Tuning an antibody against phosphoribosyl-ATP pyrophosphatase

The surface this antibody Fv covers on phosphoribosyl-ATP pyrophosphatase from Variovorax paradoxus spans several helices and a loop, mixing hydrophobic patches with acidic and basic side chains. All structures and outcomes here are computed predictions, and no binding has been measured.

Target sequence: MTATVNTSDALARLAAVIESRLPARGGDPDKSYVARLLHKGPDAFLKKIGEEATEVVMAAKDADHGGDRTKIVNEVADLWFHTMVALAHYGFSPGEVIAELERREGTSGIEEKALRKAQAREASND

Starting antibody: VH: QVQLVQSGAEVKKPGASVKVSCKASGYTFTYYSIHWVRQAPGQGLEWMGYISLRFGELKYNEKFKGKATMTSDTSASTAYMELSSLRSDDTAVYYCARGYFVFYILDYWGQGTTVTVSS VL: DIVMTQSPSTLSASVGDRVTITCKASQSITFLLAWYQQKPGKAPKLLISDASTLQSGVPSRFSGSGSGTEFTLTISSLQPDDFATYFCQQALETPLTFGQGTKLEIK

Predicted starting complex, target first:
């Protein structure tokens, strides 16, 4: 069965949920886990990023030794979630991260072509 | 093939306790939350609380603090709710439902457990 | 607590009719609203999440709209299988709260 889920839509909806729970938007730490993370401040969700990154490594090692491979997707999902909490706190969106990755893909190719042309021109002068 | 299968109907006398089970299958139990929702005869839906194992979240509706106790057994992929000091107005169908700690949408529900409290 | 108010409480309609059920929140819940269908003796079934997102396997005659404090569930052409009670639920914050329900009866 071909998946029809639009990844950009799912990330945008998750980002909107996280943003709705920001202190500036009236998020209540007693009524939402996400609001509680944002209220506690950066040490709380930044520590979670480190923890989830370790859990990704452990899930991968478990999979290499006969463990449940689906744990990798779950741990990466948790890591992505906490990085998105951090983005929201600092005033950024997942779309800005995607744009940066796209820029590196296109910029890397353009810079590589320009460099080759410059090198070719320099060699032909002597 | 997400499924939540609950324990069978219970008939209890006032003052007794009951423990309802909710066995999950078709997904990784620890990455989602289990919510409990009750429905008294002929009435609407009333949220009782949730338990989320991943991040140690346990939240009760204030109305049910002291009445309900939610626990889970990860090795059995099973959530439990115990109701204590039963009264006749605790007669209801009790549902478990799957949610997530970020999204408070209840996407899969158990079949319900009828608890009847009568003399 | 956020109070969810549904209208009407009971609705009688014929097969083929367009049916609209309204849900009102006591404060803004943005788009964080779910609709459930419950048939007699059965558990509720999620129809719509995030005000308008139709769940997999739900017939396309069901649709949801709204944001903020007012939301609607619409059935474009009522079928016999749609005879049920419908509940809205806010998903913004705990305690989660449901509307009192709308019983849809077929004439």
């Amino acid at each position: 069965m071909t998946a029809t889920v639009n990844t950009s839509d799912a990330l945008a909806r998750l980002a909107a949920v996280i943003e709705s729970r920001l202190p500036a938007r009236g998020g209540d730490p007693d009524k939402s886990y996400v609001a509680r993370l944002l209220h506690k401040g950066p040490d709380a969700f930044l520590k979670k990023i480190g923890e989830e990154a370790t859990e990704v490594v452990m899930a991968a090692k478990d999979a290499d030794h006969g463990g449940d491979r689906t744990k990798i997707v779950n741990e990466v999902a948790d890591l992505w979630f906490h990085t998105m909490v951090a983005l929201a706190h600092y005033g950024f969106s997942p779309g800005e991260v995607i744009a940066e990755l796209e820029r590196r893909e296109g910029t890397s190719g353009i810079e590589e072509k320009a460099l080759r042309k410059a090198q070719a021109r320099e060699a032909s002068n002597d | 093939q997400v499924q939540l299968v609950q324990s069978g109907a219970e008939v209890k006398k006032p003052g007794a306790s009951v423990k309802v089970s909710c066995k999950a299958s078709g997904y990784t139990f620890t990455y989602y939350s289990i919510h409990w929702v009750r429905q008294a005869p002929g009435q609407g839906l009333e949220w009782m609380g949730y338990i989320s194992l991943r991040f140690g979240e346990l939240k009760y509706n204030e109305k049910f603090k002291g009445k309900a106790t939610m626990t889970s057994d990860t090795s059995a992929s099973t959530a439990y709710m115990e109701l204590s000091s039963l009264r006749s107005d605790d007669t209801a169908v009790y549902y478990c439902a799957r949610g997530y700690f970020v999204f408070y949408i209840l996407d899969y529900w158990g079949q319900g457990t009828t608890v009847t409290v009568s003399s | 607590d956020i109070v969810m108010t549904q209208s009407p409480s009971t609705l009688s309609a014929s097969v083929g009719d367009r049916v609209t059920i309204t849900c009102k929140a006591s404060q803004s819940i943005t788009f964080l609203l779910a609709w459930y269908q419950q048939k007699p003796g059965k558990a509720p079934k999620l129809l719509i999440s995030d005000a308008s997102t139709l769940q997999s396997g739900v017939p396309s005659r069901f649709s949801g709209s709204g944001s903020g404090t007012e939301f609607t569930l619409t059935i474009s052409s009522l079928q016999p299988d749609d005879f049920a009670t419908y509940f809205c639920q806010q998903a913004l914050e705990t305690p989660l709260t449901f509307g009192q329900g709308t019983k849809l009866e077929i004439k």

Numbering is sequential along each chain. Antibody residues are marked VH or VL, and unmarked residues belong to the target. Each mutant is made from, and compared with, the best design so far, called the incumbent.

What happens when VH F103E puts an acid in CDR-H3? Predicted binding is about the same, and the starting design remains the incumbent. The phenylalanine rests against L14 and V17, whereas glutamate only grazes these two and R13. Contacts elsewhere come and go, including a new hydrogen bond from VL T53 to R13, so the gains may offset the losses.

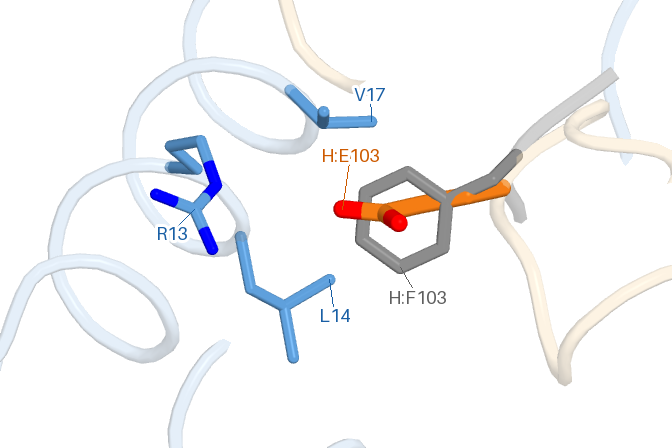
VH F103E is shown with the old side chain in gray, the new one in orange, and target R13, L14 and V17 in blue. In every panel, a dashed line is a polar contact in that particular model; a bond that most other predictions lack is treated as absent in the text.

How does VH E57Y fare in CDR-H2? It is a poorer predicted binder and is dropped. Glutamate lies against Y33 and forms a salt bridge with R36. Tyrosine touches both residues but has no negative charge, which suggests that packing against this arginine is no substitute for pairing with it.

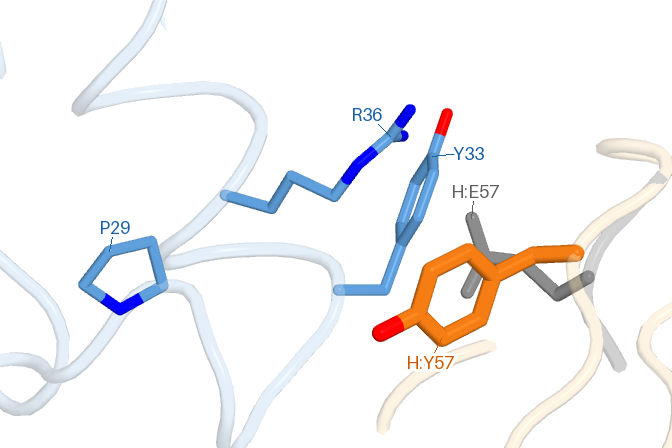
VH E57Y is shown with target P29, Y33 and R36.

What about methionine at the same position, VH E57M? This is a far poorer predicted binder, so the glutamate stays. Methionine also cannot form the salt bridge to R36. However, the mutant cannot be placed reliably on the target, leaving no contacts to explain the size of the drop.

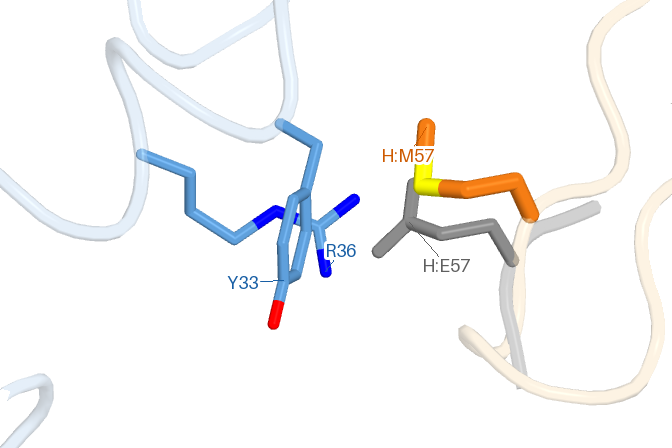
VH E57M is shown with target Y33 and R36.

Does VL A91E in CDR-L3 make a difference? Predicted binding hardly moves, and alanine is kept. Alanine just brushes R21. The glutamate hydrogen-bonds to that arginine through its backbone, without forming the salt bridge its charge might suggest. Meanwhile VH Y104 loses its hydrogen bond to the Y33 backbone, perhaps making an even trade.

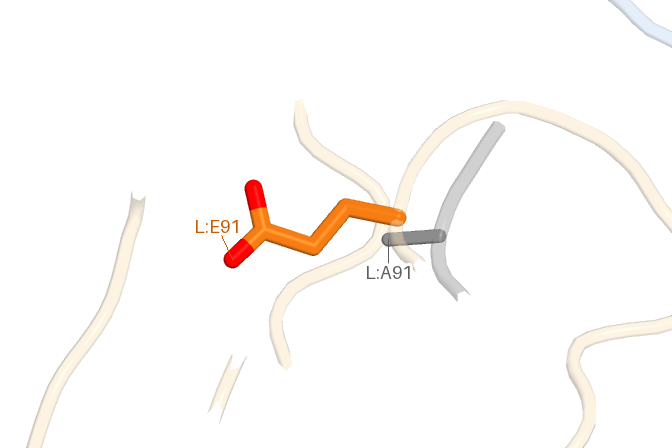
VL A91E is shown with no target residue near enough to draw.

What does the neighboring mutation VL L92F do? It gives a better predicted binder, which becomes the incumbent. Leucine holds R21 through a backbone hydrogen bond, and phenylalanine keeps that bond while also packing against the arginine. Aromatic rings are good partners for arginine, a plausible reason for the gain even though VH F55 loses contact with H82.

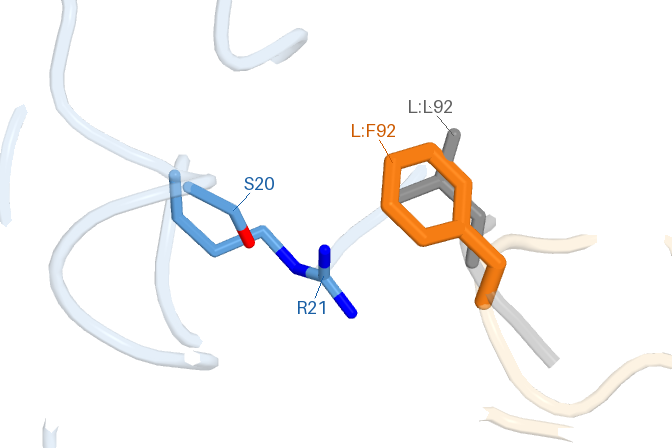
VL L92F is shown with target S20 and R21.

How does CDR-H3 respond to VH F101L? The mutant is a slightly better predicted binder and is carried forward. In the incumbent, the phenylalanine leans on F81, while leucine settles against Y33. Leucine may fit a little more comfortably, but exchanging one hydrophobic contact for another does not clearly explain the gain.

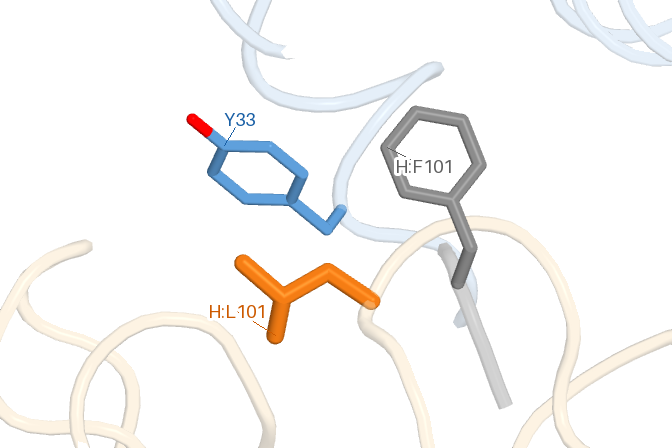
VH F101L is shown with target Y33, the old binder laid onto the new pose.

What comes of adding a charge to CDR-L2 with VL T53D? The result is a poorer predicted binder, and threonine stays. Threonine scarcely reaches R13, whereas aspartate forms a salt bridge with it, so the contacts alone do not account for the loss. One possibility is that, with VL D50 already paired to R13, a second acid adds little while repelling the first and giving up contact with water.

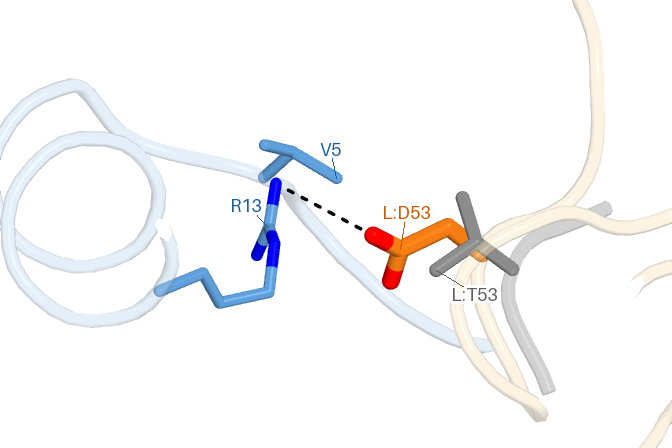
VL T53D is shown with target V5 and R13.

How does VH F103E behave now that VL L92F and VH F101L are in place? It is again a comparable predicted binder and is not kept. Glutamate retains the ring's contact with V17 but not with L14, and VL F92 stops packing against R21. New hydrogen bonds, from VH Y100 to D78 and from the VH V102 backbone to R21, may make up the difference.

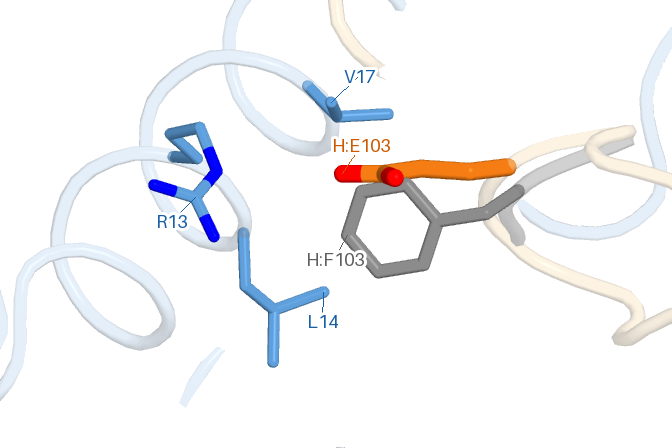
VH F103E is shown with target R13, L14 and V17.

And if that ring gains a hydroxyl, as in VH F103Y? Predicted binding stays level, so the incumbent stands. Where phenylalanine covers L14 and V17, tyrosine sits against L14 and hydrogen-bonds to its backbone, and VH V102 also loses a contact with V17. Taken with the glutamate results, this suggests a position that accepts quite different side chains.

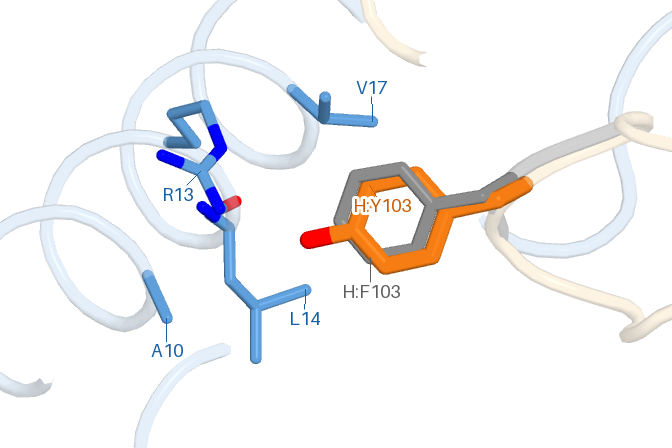
VH F103Y is shown with target A10, R13, L14 and V17.

What is the effect of VL T30I in CDR-L1? A slightly better predicted binder results and takes over as the incumbent. Threonine has no consistent contact with the target, but isoleucine reaches V17. Both side chains branch near the backbone, and the larger, nonpolar one probably suits the valine better. VH V102 gives up its own contact with V17, which may limit the gain.

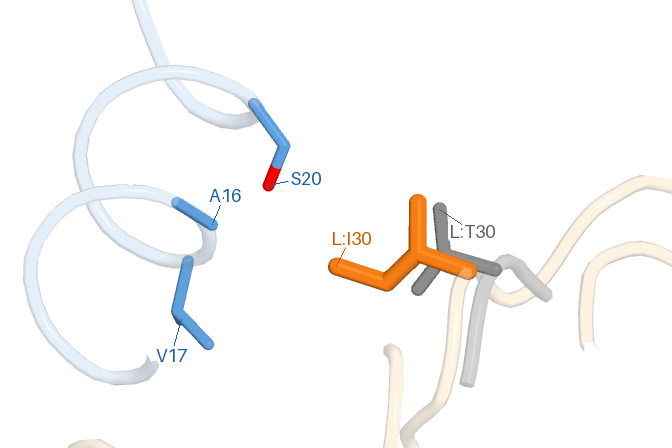
VL T30I is shown with target A16, V17 and S20.

Does the nearby mutation VL L32M change anything? It is about as good a predicted binder as the incumbent, and leucine is retained. Both side chains lie against V17, so methionine seems to do the same job. VL F31 and VL S52 pick up contacts with V5 and VH Y100 bonds to D78, while VH F103 loses V17, with no clear net effect.

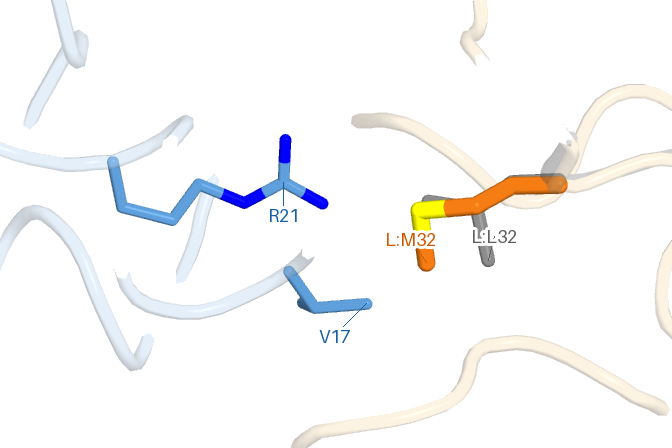
VL L32M is shown with target V17 and R21.

What follows when VH Y104F removes a hydroxyl from CDR-H3? Predicted binding is essentially unchanged, and tyrosine stays. Its hydrogen bond to the Y33 backbone disappears, leaving phenylalanine in only glancing contact with K31. Elsewhere, VH F55 regains H82 and VL F92 loses its packing against R21. The hydrogen bond may be worth little, as is common where water can take a partner's place.

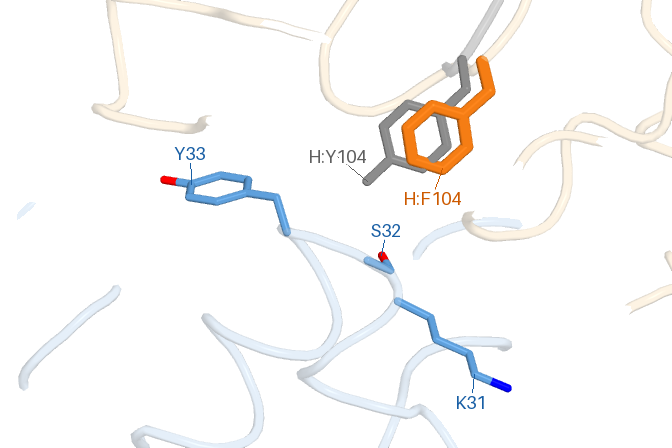
VH Y104F is shown with target K31, S32 and Y33.

What if VH L101F restores the original ring? The mutant is a similar predicted binder, so leucine remains. Leucine contacts Y33, while phenylalanine now meets both Y33 and F81, and VH F55 and VH Y100 gain contacts too. The additional contacts bring no clear benefit, yet the earlier advantage of leucine also appears marginal or dependent on the surrounding sequence.

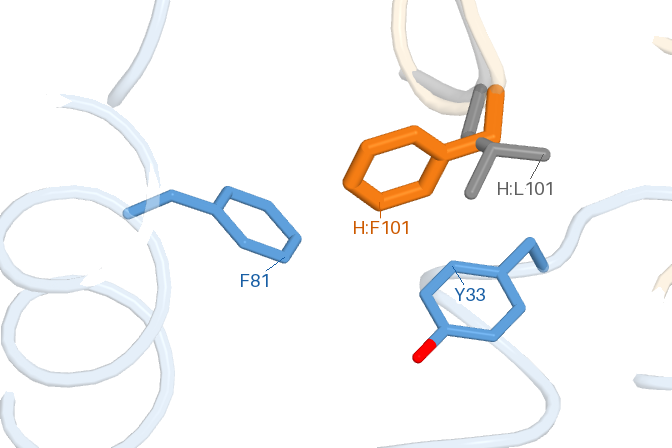
VH L101F is shown with target Y33 and F81.

How does VH K59H in CDR-H2 compare? It roughly ties with the incumbent as a predicted binder and is not adopted. Lysine hydrogen-bonds to the D30 backbone but holds its positive charge close to R36. Histidine instead rests against R36 and hydrogen-bonds to it, and VH Y50 gains a bond to the same arginine. These gains may be balanced by the lost bond to D30.

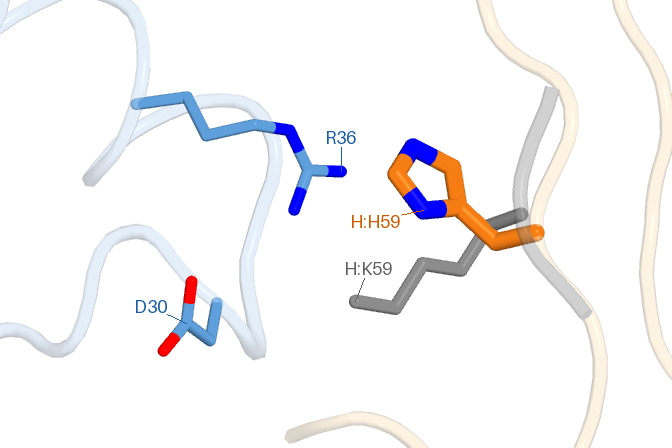
VH K59H is shown with target D30 and R36.

What does a large ring do in CDR-L3 with VL E93W? It makes a poorer predicted binder, and the incumbent is unchanged. Glutamate lies along K31 and forms a salt bridge with it. Tryptophan spreads over G27, D28 and K31 but gives up the charge pair. Broader coverage of this polar loop apparently does not repay that loss.

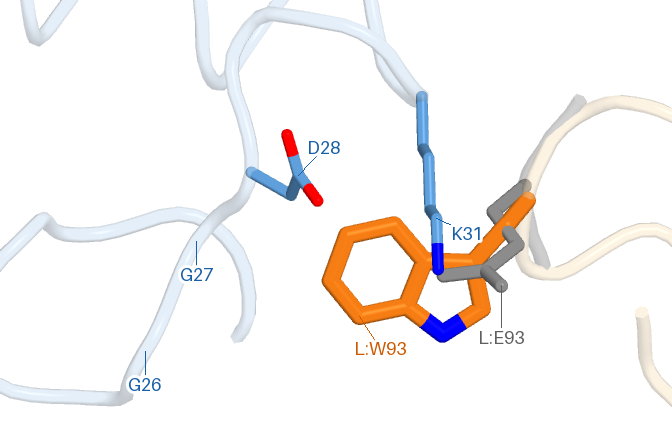
VL E93W is shown with target G26, G27, D28 and K31.

Does exchanging one basic residue for another in VH R54K matter? The two are much alike as predicted binders, and arginine is kept. Arginine forms salt bridges with E52, E75 and D78, and lysine reaches all of these as well as E55. This acidic cluster seems to accept a positive charge in either shape.

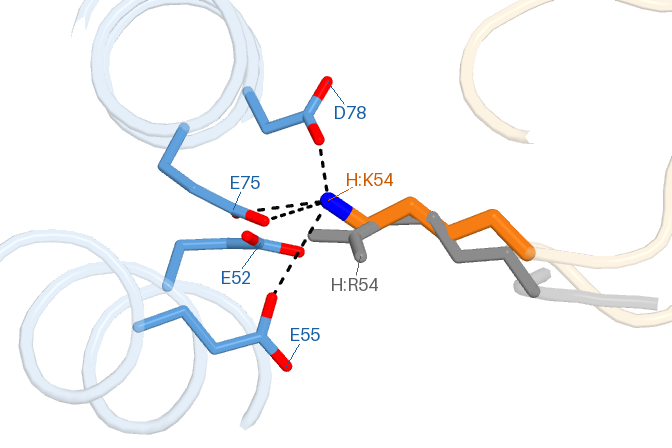
VH R54K is shown with target E52, E55, E75 and D78.

What happens when VL A91G removes a methyl group? Predicted binding is about the same, and alanine stays. Both residues only skim R21, and new contacts from VH V102 to L14 and V17 bring no evident advantage. Since glutamate is also tolerated, the side chain here probably contributes little.

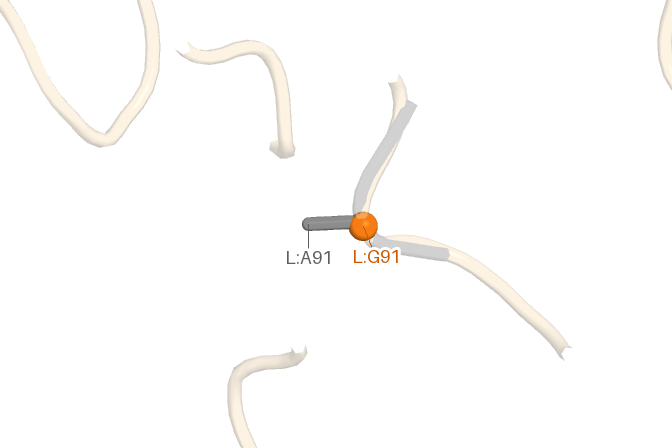
VL A91G is shown with no target residue near enough to draw.

The best design overall combines VL L92F, VH F101L and VL T30I. It is a far better predicted binder than the starting antibody, and its interface is modeled with confidence.

Final antibody: VH: QVQLVQSGAEVKKPGASVKVSCKASGYTFTYYSIHWVRQAPGQGLEWMGYISLRFGELKYNEKFKGKATMTSDTSASTAYMELSSLRSDDTAVYYCARGYLVFYILDYWGQGTTVTVSS VL: DIVMTQSPSTLSASVGDRVTITCKASQSIIFLLAWYQQKPGKAPKLLISDASTLQSGVPSRFSGSGSGTEFTLTISSLQPDDFATYFCQQAFETPLTFGQGTKLEIK

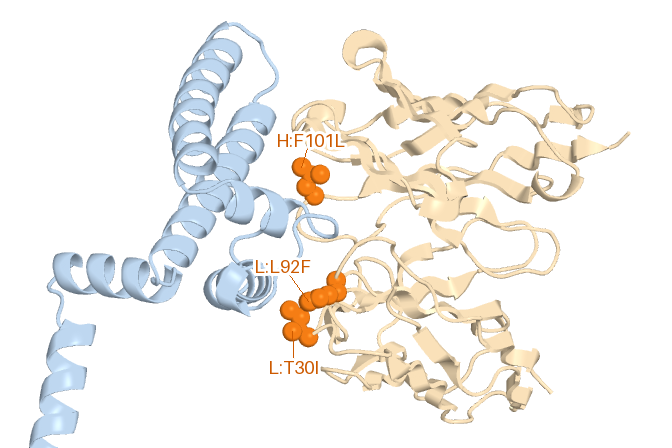
The whole final complex is shown with the target in pale blue, the antibody in pale orange, and side chains that differ from the start as orange spheres.

Against this target, the predictions favor matched charges. The clearest cases are the acids VH E57, facing R36, and VL E93, facing K31, where every uncharged replacement tried weakens predicted binding. At VH position 54, either arginine or lysine suits the cluster of E52, E75 and D78. VL D50 pairs with R13, VH Y31 bonds to E75 and VL T94 holds the K31 backbone, although no mutation tests these three.

The predictions also favor nonpolar packing along the helix bearing V17 and R21: an aromatic ring at VL position 92 against R21 and, more modestly, isoleucine at VL position 30, joining VL F31 and VL L32 around V17. Hydrophobic residues at VH positions 55, 101 and 102 together cover Y33, V34 and F81, with leucine at most slightly preferred at VH position 101. VH positions 59, 103 and 104 and VL positions 32 and 91 tolerate the substitutions tried. What the predictions advise against is trading the salt bridges to R36 or K31 for uncharged bulk, or adding another acid beside R13 at VL position 53, even when the change creates new contacts.